# Editing a nanobody against a Bacteroidales DUF1367 protein

The target was a DUF1367 family protein from Bacteroidales, possibly just one domain of it, and the binder was a 120-residue nanobody.

Target sequence: MFNSTRQLTMDIYCKVTQYGLVPLYNTDLELKKHLKIGNVVKCKVSNPRNYEHHKKFFALVRLTFDNLPLPLVEKWHIHNEQDMLRRFKRDLGYFTNTLNEYGEHEIEYLSISFAAMEQHEFEKFYNQCIDLVLNKYIKGIDKDDLITEIEEFK

Starting nanobody: QVQLQESGGGLVQAGGSLRLSCAASGSLSNANIMGWYRQAPGKEREQVAGITSGDYTKYADSVKGRFTISRDNDTVYLQMNSLKPEDTAVYYCAASFDYRFWFGNGAGYWGQGTQVTVSS

The site on the target combined a strand (Phe95 to Asn97), nearby loop residues such as Tyr94 and Leu110, and helical surfaces carrying Asp91, Leu92, Glu121, Lys124 and Gln128. Numbering runs sequentially along each chain and follows no antibody scheme.

Every structure and outcome here was computed, with nothing measured in an assay. Each trial made two edits to the nanobody, starting from the best design so far.

## Trial 1: Ile33Met and Tyr99Val

With Ile33Met and Tyr99Val, predicted affinity was lower than that of the starting design. In CDR3, Tyr99 had packed against the target's Tyr94, Phe95 and Leu110 and formed a backbone hydrogen bond with Phe95. Ile33, in CDR1, had only grazed the target's Gly93. The variant could not be placed reliably, but valine may be too short to replace that ring.

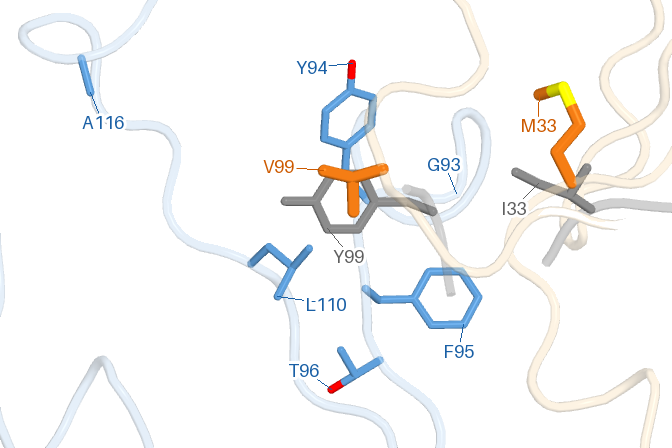
Tyr99Val and Ile33Met near the target's Gly93, Tyr94, Phe95 and Leu110, with old side chains gray, new ones orange and target residues blue. The close-ups each come from a single predicted structure, whose polar contacts are dashed; the text follows the consensus of the predictions, so the two can differ.

## Trial 2: Gly54Ala and Asp98Asn

Against the starting design, Gly54Ala with Asp98Asn lost heavily on predicted binding. The backbone of Gly54, in CDR2, had hydrogen-bonded to the target's Asp91 and Lys136, while Asp98, in CDR3, had brushed its Phe95 and Thr96. No dependable complex emerged. Glycine allows backbone shapes that other residues resist, so even a methyl group might have disturbed CDR2.

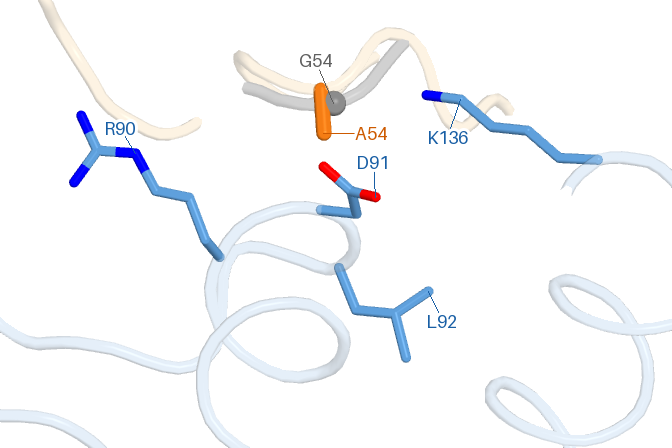
Gly54Ala, overlaid on the earlier design's pose, near the target's Asp91 and Lys136.

## Trial 3: Ser53Tyr and Phe97Gln

Once the binder acquired Ser53Tyr and Phe97Gln, the modelled complex was much less stable. Ser53, in CDR2, had hydrogen-bonded to the backbone of the target's Arg90. The binder's Phe97, in CDR3, had packed on the target's Asn97 and paired with its backbone. The new pose was uncertain, leaving both added bulk at 53 and lost hydrophobic packing at 97 as possible causes.

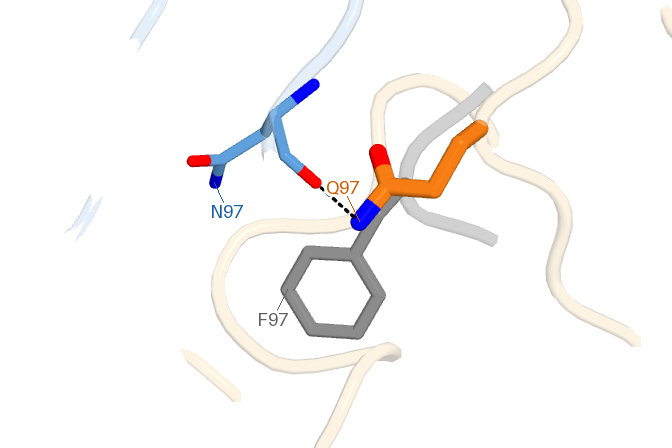
Phe97Gln beside the target's Asn97.

## Trial 4: Ser53His and Asp98Gln

Under Ser53His and Asp98Gln, computed affinity fell sharply. A ring replaced the small hydroxyl that had reached the target's Arg90 backbone, and a longer, neutral side chain replaced an aspartate at the edge of the interface. Without a trustworthy pose, the contacts could not explain the drop.

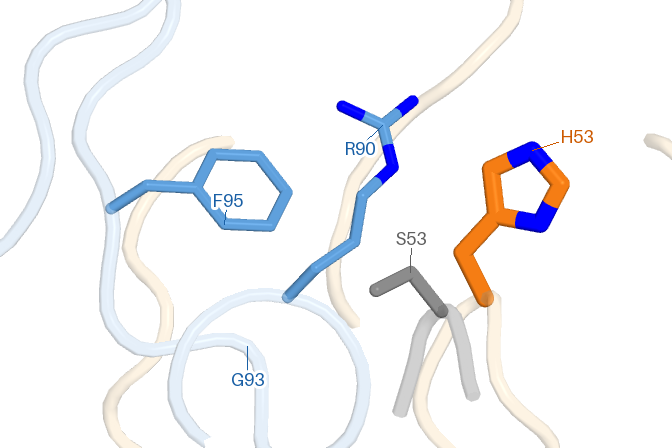
Ser53His, superimposed on the earlier design's pose, near the target's Arg90, Gly93 and Phe95.

## Trial 5: Phe97Tyr and Tyr99Ser

Phe97Tyr and Tyr99Ser rendered the nanobody a far weaker predicted binder. The first added a hydroxyl to the ring lying on the target's Asn97. The second removed the ring that had covered its Tyr94, Phe95 and Leu110. The binding arrangement was unresolved, though serine, like valine earlier, would probably leave much of that hydrophobic patch bare.

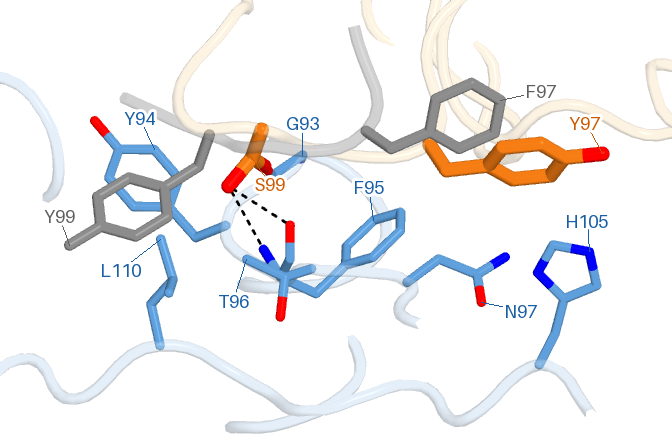
Tyr99Ser and Phe97Tyr with the target's Tyr94, Phe95, Asn97 and Leu110.

## Trial 6: Ser53Pro and Phe97Trp

Introducing Ser53Pro and Phe97Trp lowered predicted affinity. Proline lacks the hydroxyl that serine had offered the target's Arg90 and restricts the backbone, while tryptophan needs more room against the target's Asn97. Either could have mattered, but the variant had no convincing pose to inspect.

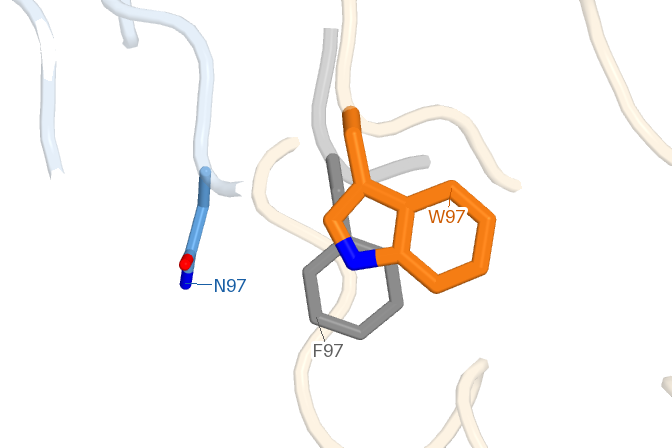
Phe97Trp next to the target's Asn97.

## Trial 7: Asn30Gly and Lys58Ile

Affinity appeared higher with Asn30Gly and Lys58Ile than in the starting model, and both edits were carried forward. In CDR2, Lys58 had sat close to the target's Lys124, pairing two positive charges. Isoleucine made no steady contact but removed that likely repulsion.

In CDR1, Gly30 kept a backbone hydrogen bond to the target's Asn97 but gave up asparagine's packing and hydrogen bond with His105. The binder's Asp98 also gained a hydrogen bond to the target's Thr96. Charge relief was a plausible, though not isolated, source of the gain.

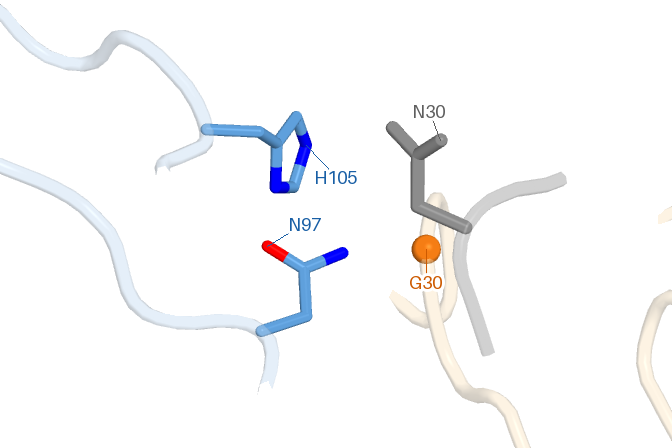
Asn30Gly near the target's Asn97 and His105.

## Trial 8: Arg100Asp and Phe103Asn

Against the best design so far, Arg100Asp with Phe103Asn lost by a wide margin on predicted binding. In CDR3, Phe103 had rested on the target's Tyr94, Glu121 and Lys124, while Arg100 had scarcely reached its Thr96. The variant could not be positioned with confidence. Small, polar asparagine probably could not replace the ring's packing, although the charge reversal at 100 may also have hurt.

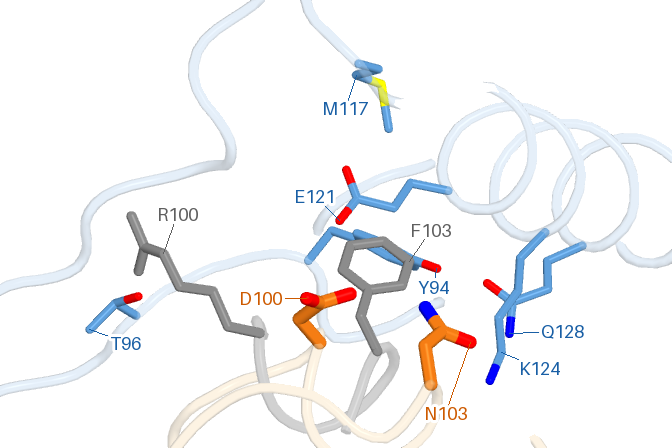
Phe103Asn and Arg100Asp, laid onto the earlier design's pose, with the target's Tyr94, Thr96, Glu121 and Lys124.

## Trial 9: Ile33Ser and Ser53Tyr

With Ile33Ser and Ser53Tyr, the complex was predicted to be far less stable. Tyr53 packed on the target's Arg90 and Phe95, which serine now only skimmed. However, Ser33 lost isoleucine's faint contact with the target's Gly93, and the binder's Trp102 stopped packing on the target's Tyr94. The loops may have shifted, at a cost the new packing did not repay.

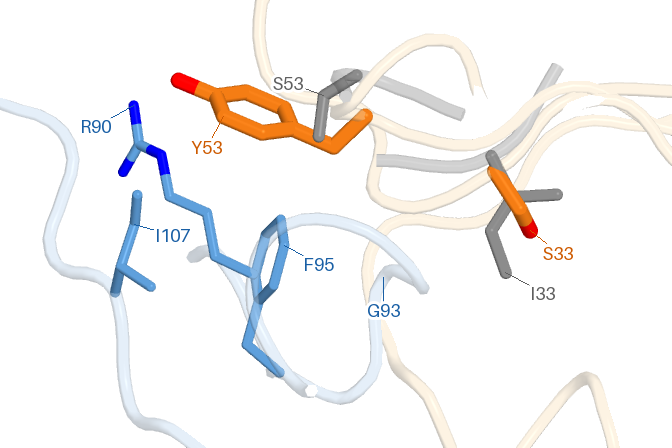
Ser53Tyr and Ile33Ser with the target's Arg90, Gly93 and Phe95.

## Trial 10: Gly30Asp and Phe103Trp

Under Gly30Asp and Phe103Trp, modelled affinity went up, and this became the best design so far. Asp30 kept the backbone bond to the target's Asn97 and restored packing and a hydrogen bond with His105. Trp103 retained phenylalanine's contacts with the target's Tyr94, Glu121 and Lys124, and its larger ring also reached Met117. Either edit could have helped.

Elsewhere, the binder's Tyr99 gained packing on the target's Thr96, while its Asn32 lost packing on Gly93 and its Asp98 lost the bond to Thr96.

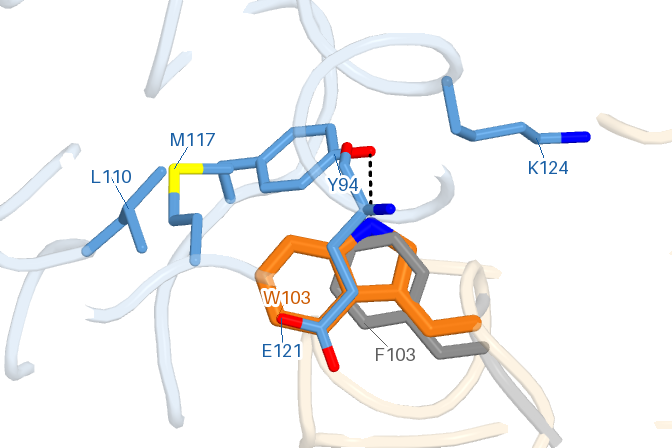
Phe103Trp among the target's Tyr94, Met117, Glu121 and Lys124.

## Trial 11: Ile58Glu and Ala107Ser

Ile58Glu and Ala107Ser made the nanobody a stronger predicted binder, and both were kept. Ile58 had been in only marginal contact with the target's Lys124 and Gln128. Glutamate formed a salt bridge with the first and a hydrogen bond with the second, turning a once like-charged pair into a complementary one.

Position 107, in CDR3, had no steady target contact before or after, so Glu58 was the likelier contributor. The gain came despite the binder's Asp98 and Tyr99 losing their packing on the target's Thr96.

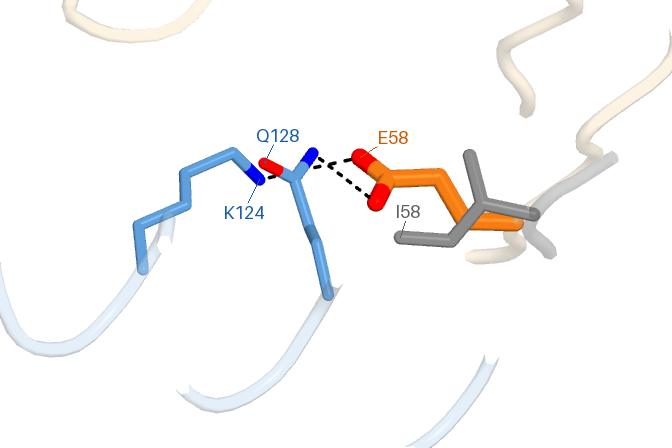
Ile58Glu facing the target's Lys124 and Gln128.

## Trial 12: Tyr99Phe and Trp103Arg

Introducing Tyr99Phe and Trp103Arg greatly lowered computed affinity. Phe99 still packed on the target's Tyr94 and Leu110 but lost both packing and backbone pairing with Phe95. Arg103 formed a salt bridge with the target's Glu121, yet surrendered tryptophan's contacts with Tyr94, Met117 and Lys124.

The binder's Asp30 also lost its bond to the target's Asn97, and its Trp102 let go of the target's Leu92 backbone and Tyr94. The salt bridge apparently could not offset such widespread losses.

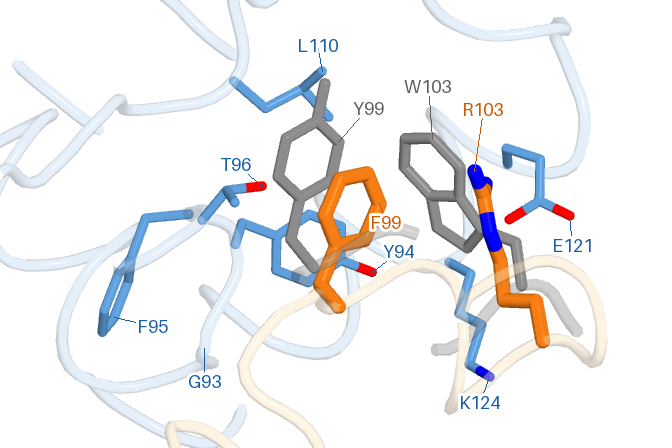
Tyr99Phe and Trp103Arg with the target's Tyr94, Phe95, Leu110 and Glu121.

## Trial 13: Ser53Asp and Asp98Gln

Predicted affinity with Ser53Asp and Asp98Gln was far below that of the best design so far. Ser53 had only grazed the target's Phe95, and Asp98 its Phe95 and Thr96. Those slight contacts did not explain the loss, and the variant gave no reliable pose.

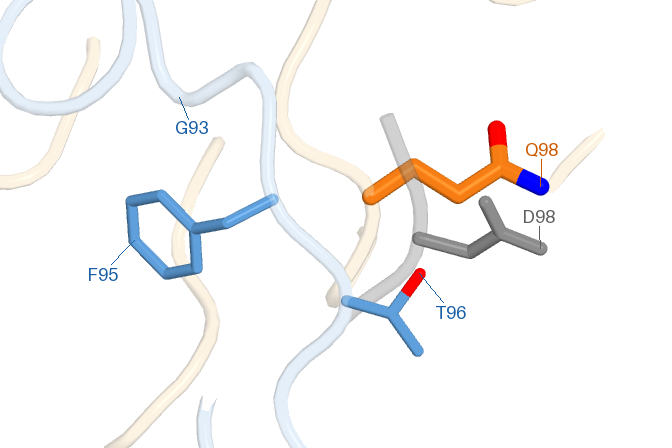
Asp98Gln, overlaid on the earlier design's pose, near the target's Phe95 and Thr96.

## Trial 14: Asn32Thr and Tyr99Trp

Against the best design so far, Asn32Thr with Tyr99Trp likely lost on binding, according to the prediction. In CDR1, Asn32 had hydrogen-bonded to the backbone of the target's Gly93 and Phe95, whereas the shorter threonine only packed on Phe95. Trp99 added packing on the target's Thr96 but lost the backbone bond to Phe95.

The binder's Asp30 also detached from the target's Asn97 and His105. Hydrogen bonds along this strand seemed to matter more than extra ring surface.

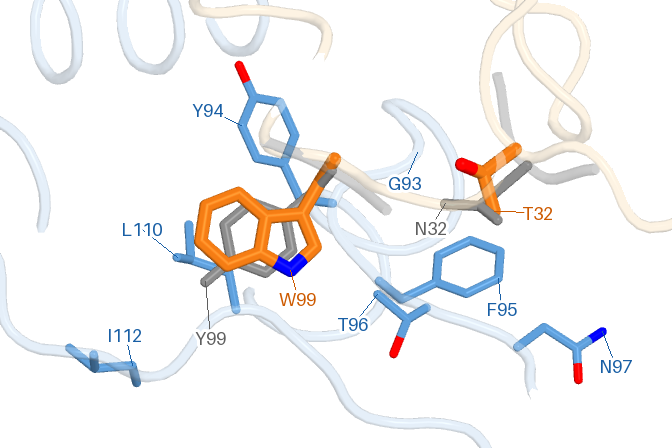
Tyr99Trp and Asn32Thr with the target's Gly93, Tyr94, Phe95, Thr96 and Leu110.

## Trial 15: Ser53Asp and Gly54Pro

When the binder took on Ser53Asp and Gly54Pro, the modelled complex became much less stable. Ser53 had lain lightly against the target's Phe95, and Gly54 against its Asp91 and Lys136. No clear pose emerged. Proline may have distorted CDR2, and the new negative charge may have been unwelcome near the target's Asp91.

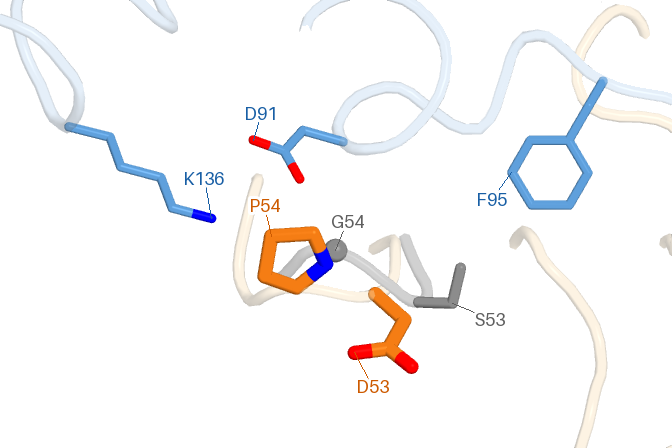
Gly54Pro and Ser53Asp, superimposed on the earlier design's pose, near the target's Asp91, Phe95 and Lys136.

## Trial 16: Thr52Ser and Phe97Leu

Under Thr52Ser and Phe97Leu, predicted affinity held roughly steady, and neither edit was adopted. In CDR2, Ser52 preserved threonine's hydrogen bond to the target's Asp91 backbone and its packing on Leu92. Leu97 preserved phenylalanine's backbone pairing and packing with the target's Asn97. A hydroxyl at 52 and a medium-sized hydrophobic group at 97 appeared sufficient.

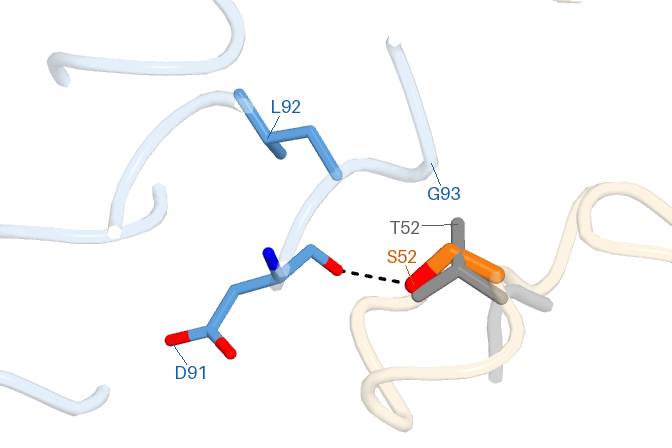
Thr52Ser beside the target's Asp91, Leu92 and Gly93.

## The final design

The best design overall came from trial 11, with Asn30Asp, Lys58Glu, Phe103Trp and Ala107Ser relative to the start. It had a confidently modelled interface and was predicted to bind far better than the starting nanobody.

Final nanobody: QVQLQESGGGLVQAGGSLRLSCAASGSLSDANIMGWYRQAPGKEREQVAGITSGDYTEYADSVKGRFTISRDNDTVYLQMNSLKPEDTAVYYCAASFDYRFWWGNGSGYWGQGTQVTVSS

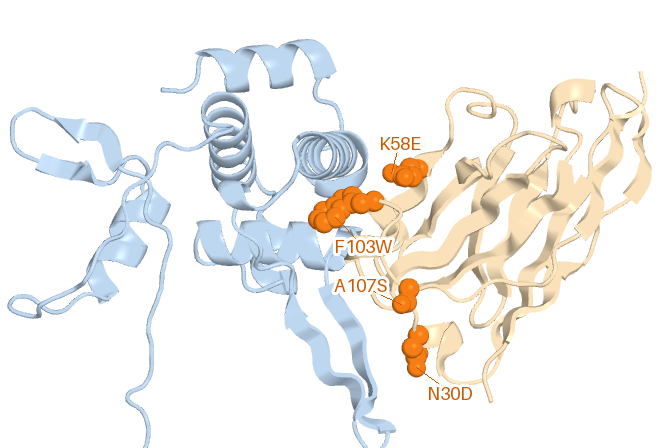
The whole final complex, with the target pale blue, the binder pale orange and side chains that differ from the start as orange spheres.

## What this target wants from a binder

The predictions favored hydrogen bonds along the target's Gly93 to Asn97 stretch, supplied by the binder's Asp30, Asn32, Phe97 and Tyr99, with Asp30 also engaging the target's His105. Leucine seemed acceptable at 97.

They also favored aromatic cover around the target's Tyr94, from the binder's Tyr99, Trp102 and Trp103. In CDR2, they favored a small hydroxyl at 52 for the target's Asp91 backbone, the unedited Tyr56 against its Leu92, Gln128 and Leu132, and glutamate at 58 opposite its Lys124 and Gln128.

Because edits came in pairs, the cautions are inferences. The predictions argued against a positive charge at binder position 58, polar or charged replacements for the ring at 103, and shortening Asn32. Every variant that replaced the binder's Ser53, Gly54, Asp98 or Tyr99 fared worse, as did both that changed Ile33, so even lightly contacting residues may be best left alone.